# Mutating a minibinder against a putative molybdopterin converting factor

The target is a putative molybdopterin converting factor from Azospirillum.

Target sequence: MTIRVPTPLRGFVGGRDQVTVPGATVREALSALTAGQDAFRDRLFTAEGELRRFVNVYLGRDDVRRLGGLEAALPAGATLTLMVALAGG

Starting binder sequence: SKEIEKLAEKYVEKAWKQAKENVKDEKEIKKVFIEEEEDEDKKELYLYLGLKDKNGIIVAAIEVPKSKYSKKDLKILSKKFREEAKKRIEALKQ

Predicted starting complex, target first:
Amino acid sequence: MTIRVPTPLRGFVGGRDQVTVPGATVREALSALTAGQDAFRDRLFTAEGELRRFVNVYLGRDDVRRLGGLEAALPAGATLTLMVALAGG
Amino acid sequence: SKEIEKLAEKYVEKAWKQAKENVKDEKEIKKVFIEEEEDEDKKELYLYLGLKDKNGIIVAAIEVPKSKYSKKDLKILSKKFREEAKKRIEALKQ
Repeated sequence: MTIRVPTPLRGFVGGRDQVTVPGATVREALSALTAGQDAFRDRLFTAEGELRRFVNVYLGRDDVRRLGGLEAALPAGATLTLMVALAGG
Repeated sequence: SKEIEKLAEKYVEKAWKQAKENVKDEKEIKKVFIEEEEDEDKKELYLYLGLKDKNGIIVAAIEVPKSKYSKKDLKILSKKFREEAKKRIEALKQ
């Protein structure tokens, strides 16, 4: 499955605007995306393992929070799009 | 304070650009929001300036550490952000 990475996060993925990762759920895909990089994981997740409030994840055009959150199942060939709050100056 | 007003205009433009990537039609950008939230992991208090679509879904957010600005400047930033973003939303109704 494919994750589209917003500009503020591309430094974690070698400047790429999208990456391919394994995962049958949103949590699995995001965990694979951030694997081995504590700073990347902390940018998306709280210490409790929840998405930070201003980290949004879309499956197609649907906010995954409306689809069951991090445990939402991903269809084959799914594309997730990440949106994060942009740093003010 | 004119520097802070210019900053607010910059943030409106930045938020609008982000929101356009997250909606099908610019006309779906419907609401401005301003919220404070503590990031307990970083022990930092943030001001969030952002936009929501017609369903209340956040489509843009700018995070501003509150420690970087005075309370007076944060009020100016918030007021100007809201004013300018609302002008854009209202212009789309016409």

All structures and binding effects described here are computed, not measured.

## E35Q, I57K and A61M

Once E35Q, I57K and A61M are made, the binder is predicted to grip the target about as tightly as the starting design does. Binder Q35 loses the salt bridge to target R53, while K57 still lies against target Y58. Binder M61 keeps alanine's contacts and also reaches target F54, so gain and loss may cancel. Only improvements are carried forward, and the start remains the running best.

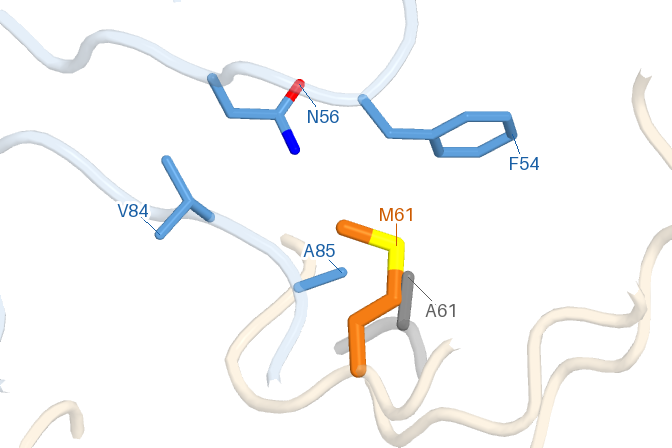
A61M, with the old side chain in gray, the new in orange, and target F54, N56, V84 and A85 in blue. In every panel, a dashed line is a polar contact in that particular model; the text counts only contacts that most of the models share.

## D41G, Y48E and I57L

The binder is changed by D41G, Y48E and I57L, and binding is predicted to suffer. Binder D41 originally pairs with target R52, Y48 covers target F54 and A85, and I57 meets target Y58. The mutant cannot be placed reliably, but a carboxylate at 48 would probably suit that nonpolar patch poorly.

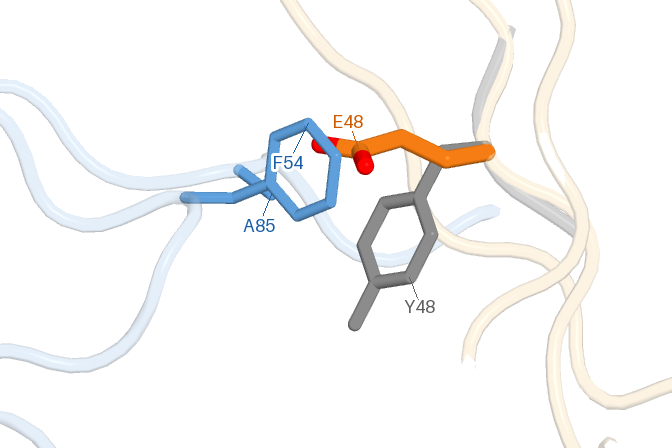
Y48E laid onto the earlier pose, beside target F54 and A85.

## Y11F, D41E and I62K

Y11F, D41E and I62K leave the predicted hold far looser than the running best's. No dependable pose emerges. Binder Y11, which hydrogen-bonds to the backbone of target G89, loses its hydroxyl, the acid facing target R52 lengthens, and a charge replaces the isoleucine against target L86. Any of these could contribute.

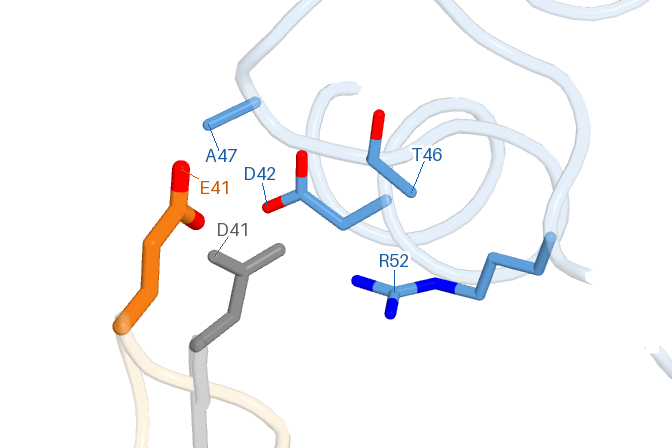
D41E near target D42, T46, A47 and R52.

## Q18M and V59I

With Q18M and V59I, the binder is expected to grip more loosely than the running best. Binder Q18 rests on target M83 and L86 and hydrogen-bonds to the backbone of V84, while binder V59 only grazes M83. Methionine lacks the amide for that bond, a possible cost, though the mutant's pose is uncertain.

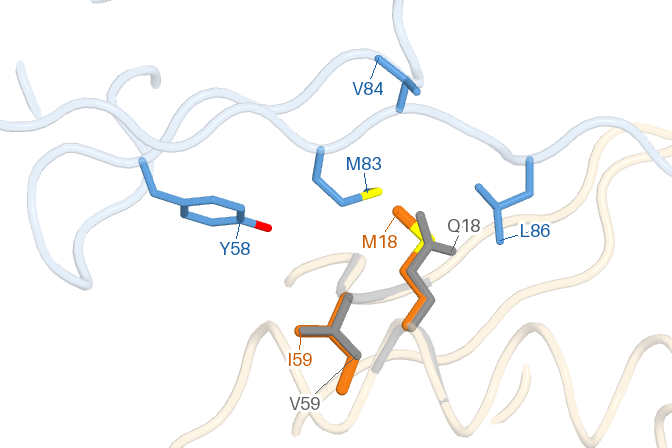
Q18M and V59I laid onto the earlier pose, with target Y58, M83, V84 and L86.

## K14I, K24Y and F33Y

The mutations K14I, K24Y and F33Y bring a large predicted impairment. Isoleucine cannot reproduce a lysine hydrogen bond like that from binder K14 to the backbone of target A87. The tyrosines remove a like charge near target R61 and add a hydroxyl near target F54. Without a reliable pose, the cause stays open.

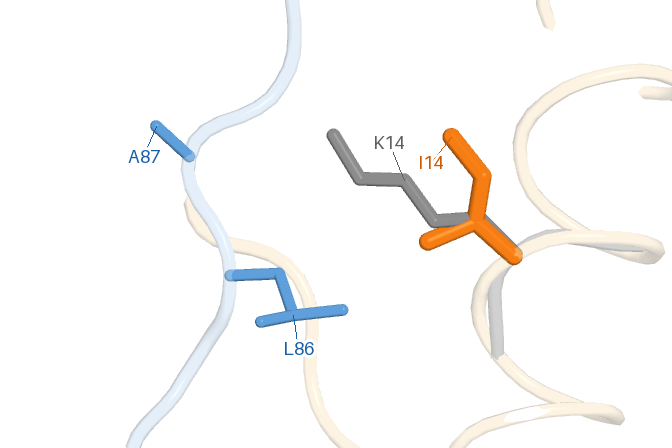
K14I laid onto the earlier pose, beside target L86 and A87.

## A60L, I62Q and E63L

A60L, I62Q and E63L leave the modelled hold much looser. All lie in the binder's third strand, where A60 brushes target M83, I62 contacts target L86, and E63 pairs with the backbone of target L86 and G88. Altered bulk and polarity may disturb this pairing, although the mutant has no trustworthy pose.

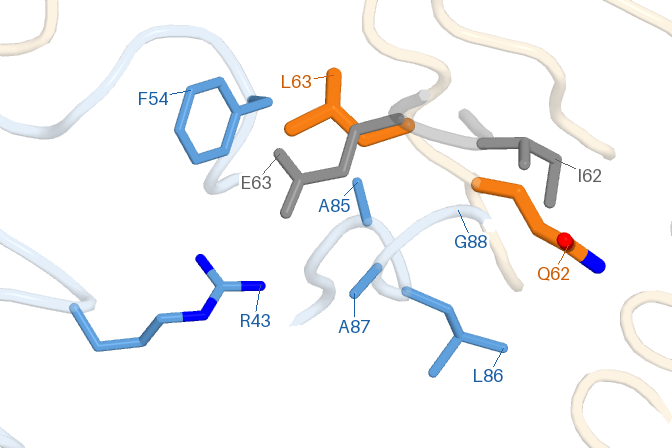
E63L and I62Q with target F54 and A85 through G88.

## Q18M, K24E and V59I

Once Q18M, K24E and V59I are made, the binder is predicted to grip far more tightly than the running best. Binder E24 forms a salt bridge with target R61, replacing a clash of positive charges. The pose shifts: binder M18 lies along target A85, L86 and A87, Y48 gains target L86, and I59 makes only glancing contacts.

Q18M and V59I alone weaken predicted binding, so K24E makes the difference in this background, plausibly through charge complementarity. All three mutations are carried forward.

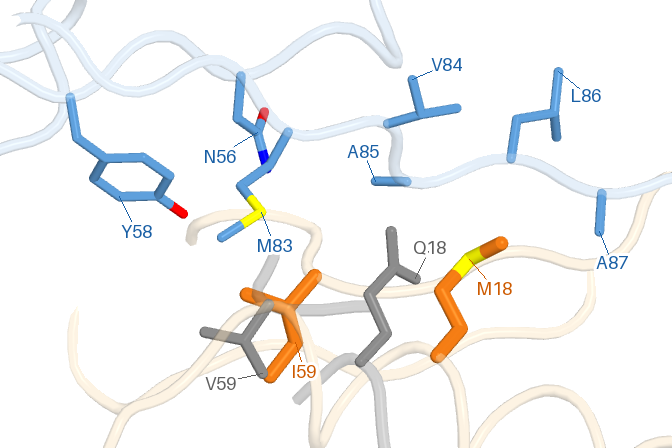
Q18M and V59I with target N56, Y58 and M83 through A87.

## Y48S, N55E and A60L

The binder is changed by Y48S, N55E and A60L, and a large loss of predicted binding follows. Serine removes the ring covering target F54 and L86, glutamate replaces the asparagine against target R66, and leucine adds bulk near target A85. The pose is unresolved, but lost packing or crowding could be responsible.

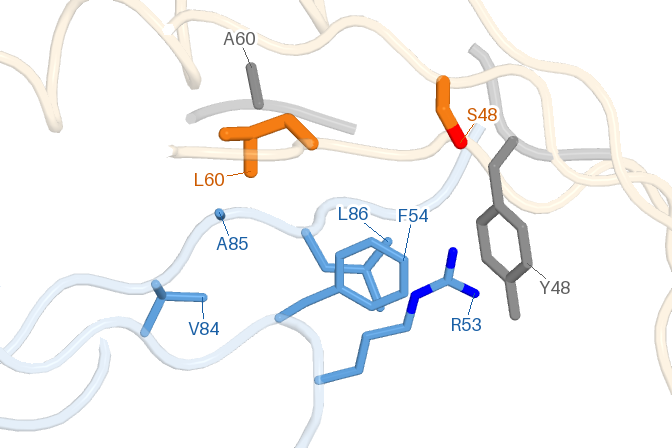
Y48S and A60L laid onto the earlier pose, near target F54, A85 and L86.

## F33L, E35R and Y48E

F33L, E35R and Y48E leave the computed hold far looser. Binder F33 only skims target R53 and F54, so the other mutations are likelier causes: one turns the partner of target R53 positive, and the other puts an acid by nonpolar target F54 and L86. No reliable structure confirms this.

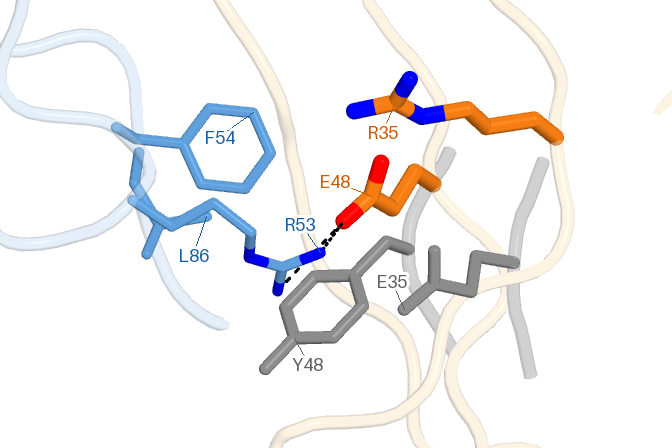
Y48E and E35R with target R53, F54 and L86.

## K27S, K66I and A85S

With K27S, K66I and A85S, the binder is expected to grip more tightly than the running best. None of these binder positions contacts the target steadily, before or after. Elsewhere, binder E40 gains a salt bridge to target R52 and a hydrogen bond to the backbone of target R53. The effect appears indirect, and the contacts do not reveal its origin. This mutant becomes the running best.

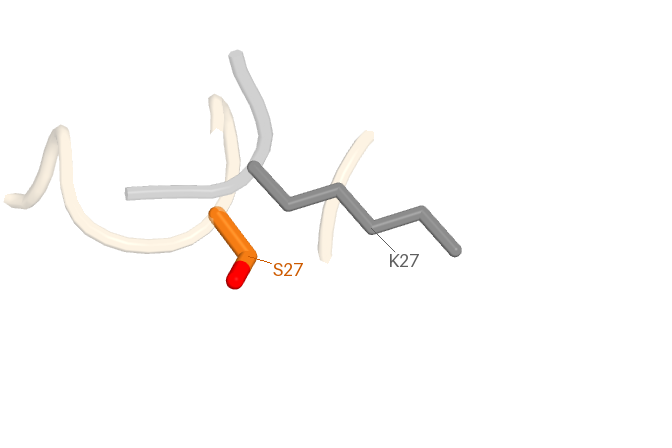
K27S, with no target residue near enough to draw.

## E37D, Y48F and E63V

Changing the binder by E37D, Y48F and E63V greatly impairs predicted binding. Binder D37 gains a salt bridge to target R53, F48 still covers target F54 and L86, and V63 retains the backbone pairing. Binder E40 stops packing against target R53, but the contacts hardly explain so large a loss.

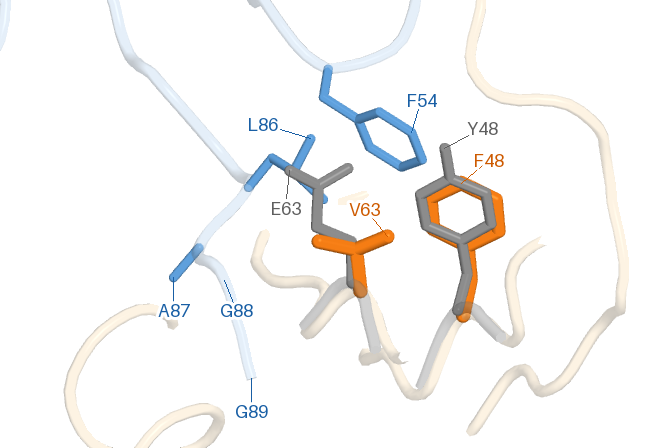
E63V and Y48F with target F54 and L86 through G89.

## F33D, I59Y and A61W

F33D, I59Y and A61W leave the predicted hold much looser. Binder D33 has no steady contact, and Y59 only grazes target M83. Binder W61 adds a hydrogen bond to target N56, but its backbone pairs with target L86 instead of A85 and A87, suggesting that the added bulk displaces the strand. Binder E40 also loses contacts with target R52 and R53.

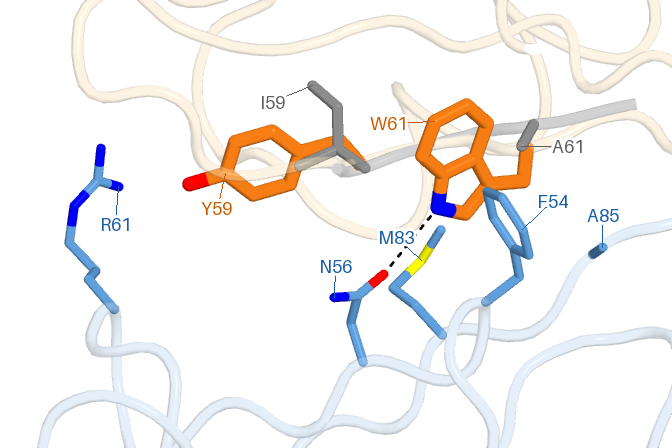
A61W and I59Y near target F54, N56, M83 and A85, with the old binder laid onto the new pose.

## Y11H, N22D and E35W

Once Y11H, N22D and E35W are made, the modelled grip is far looser than the running best's. Binder H11 still meets target G89, and D22 adds hydrogen bonds to target N56 and Y58. Binder W35 touches target R53 without the former salt bridge. Although binder E37 takes up that pairing, E40 loses contacts, so disruption around target R52 and R53 may outweigh the gains.

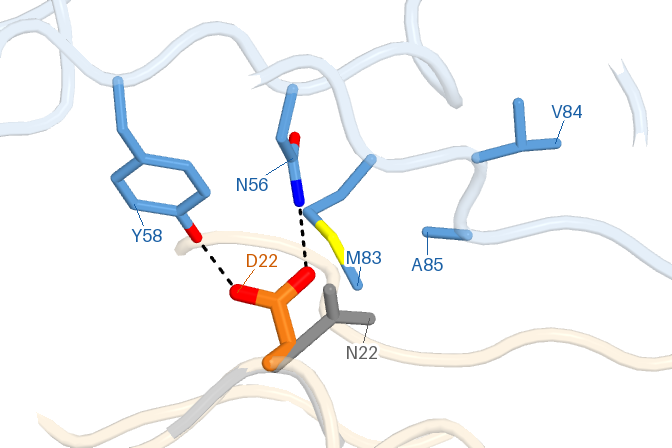
N22D with target N56, Y58 and M83 through A85.

## K14R and E35P

The binder is changed by K14R and E35P, and predicted binding weakens. Binder R14 keeps the hydrogen bond to the backbone of target G88 but loses packing against A87. Binder P35 gives up target R53, which pairs with binder E37 instead. Proline may also distort the binder's first strand.

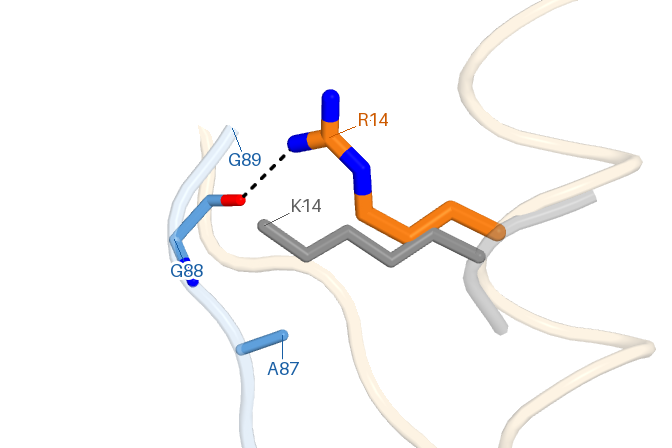
K14R beside target A87, G88 and G89.

## D41H and E63N

D41H and E63N leave the computed hold looser. Binder H41 loses the salt bridge to target R52, and neighboring E40 loses its contacts with target R53. Binder N63 preserves the packing and backbone pairing of the glutamate, making the acidic loop the likelier source of the loss.

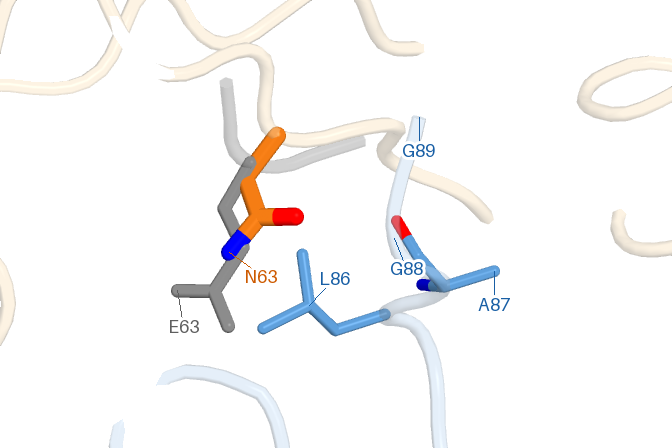
E63N beside target L86 through G89.

## E35K and I57K

With E35K and I57K, the binder is predicted to grip far more loosely than the running best. Binder K35 loses the salt bridge to target R53, and position 57 moves from target D63 to Y58. As the pose shifts, binder M18 trades target A85 and A87 for M83. The earlier mutant containing E35Q and I57K has no net predicted cost, hinting that repulsion from R53 matters, though the backgrounds differ.

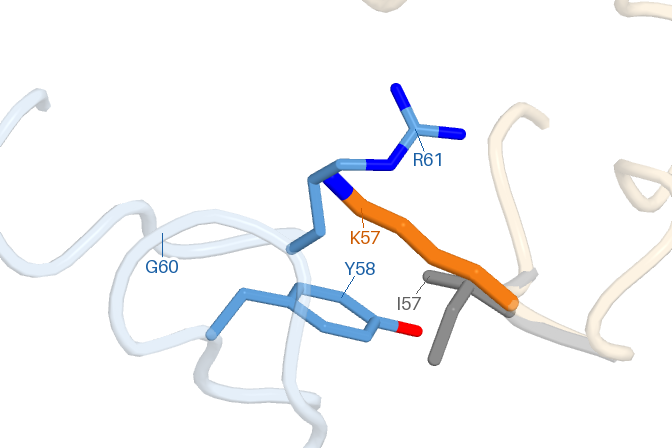
I57K near target Y58, G60 and R61, with the old binder laid onto the new pose.

## Y11N and N22M

The binder is changed by Y11N and N22M, and predicted binding is enhanced. Where binder N22 touches only target M83, M22 spans target Y58, M83 and A85. Binder N11 keeps only slight contact with target G89, which binder L7 now meets. Broader nonpolar packing by methionine is a plausible cause, though neither mutation is tested alone. Both are kept.

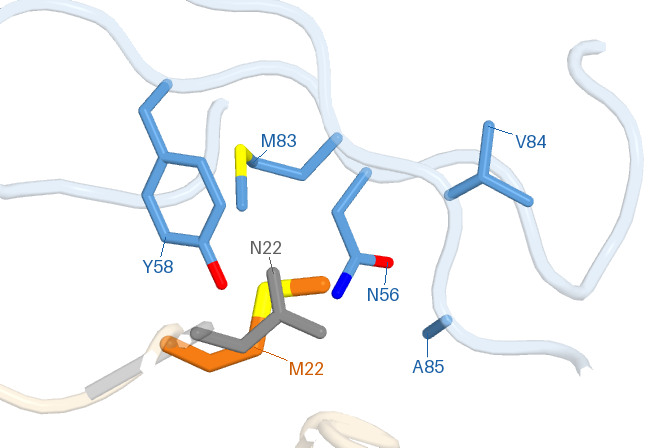
N22M with target N56, Y58 and M83 through A85.

## The final design

The best design overall carries Y11N, Q18M, N22M, K24E, K27S, V59I, K66I and A85S, and is predicted to bind far more tightly than the start.

Final binder sequence: SKEIEKLAEKNVEKAWKMAKEMVEDESEIKKVFIEEEEDEDKKELYLYLGLKDKNGIIIAAIEVPISKYSKKDLKILSKKFREESKKRIEALKQ

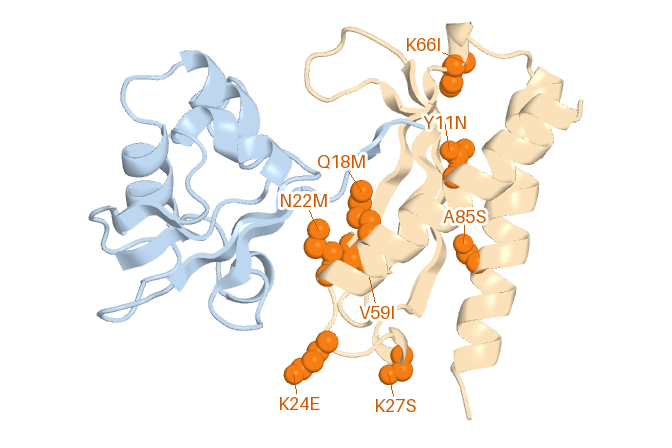
The final complex, with the target pale blue, the binder pale orange, and side chains that differ from the start as orange spheres.

## What this target wants from a binder

The predictions favor acids facing the target's arginines: binder E24 against R61, E35 against R53, and E40 and D41 against R52. The evidence is most direct at position 24.

They also favor flexible nonpolar side chains, here methionines, at binder positions 18 and 22, covering target Y58, M83 and A85 through A87. Binder Y48 supplies an aromatic ring against target F54 and L86, and K14 donates a hydrogen bond to target G88. Binder A61 and E63 anchor the third strand to the backbone of target A85, A87 and G89.

The predictions argue against a positive charge at binder position 24 or 35, replacing binder D41 or Y48, and crowding the third strand with large rings or a leucine at 60. Most of these warnings rest on combined mutations, so the blame on any one remains an inference.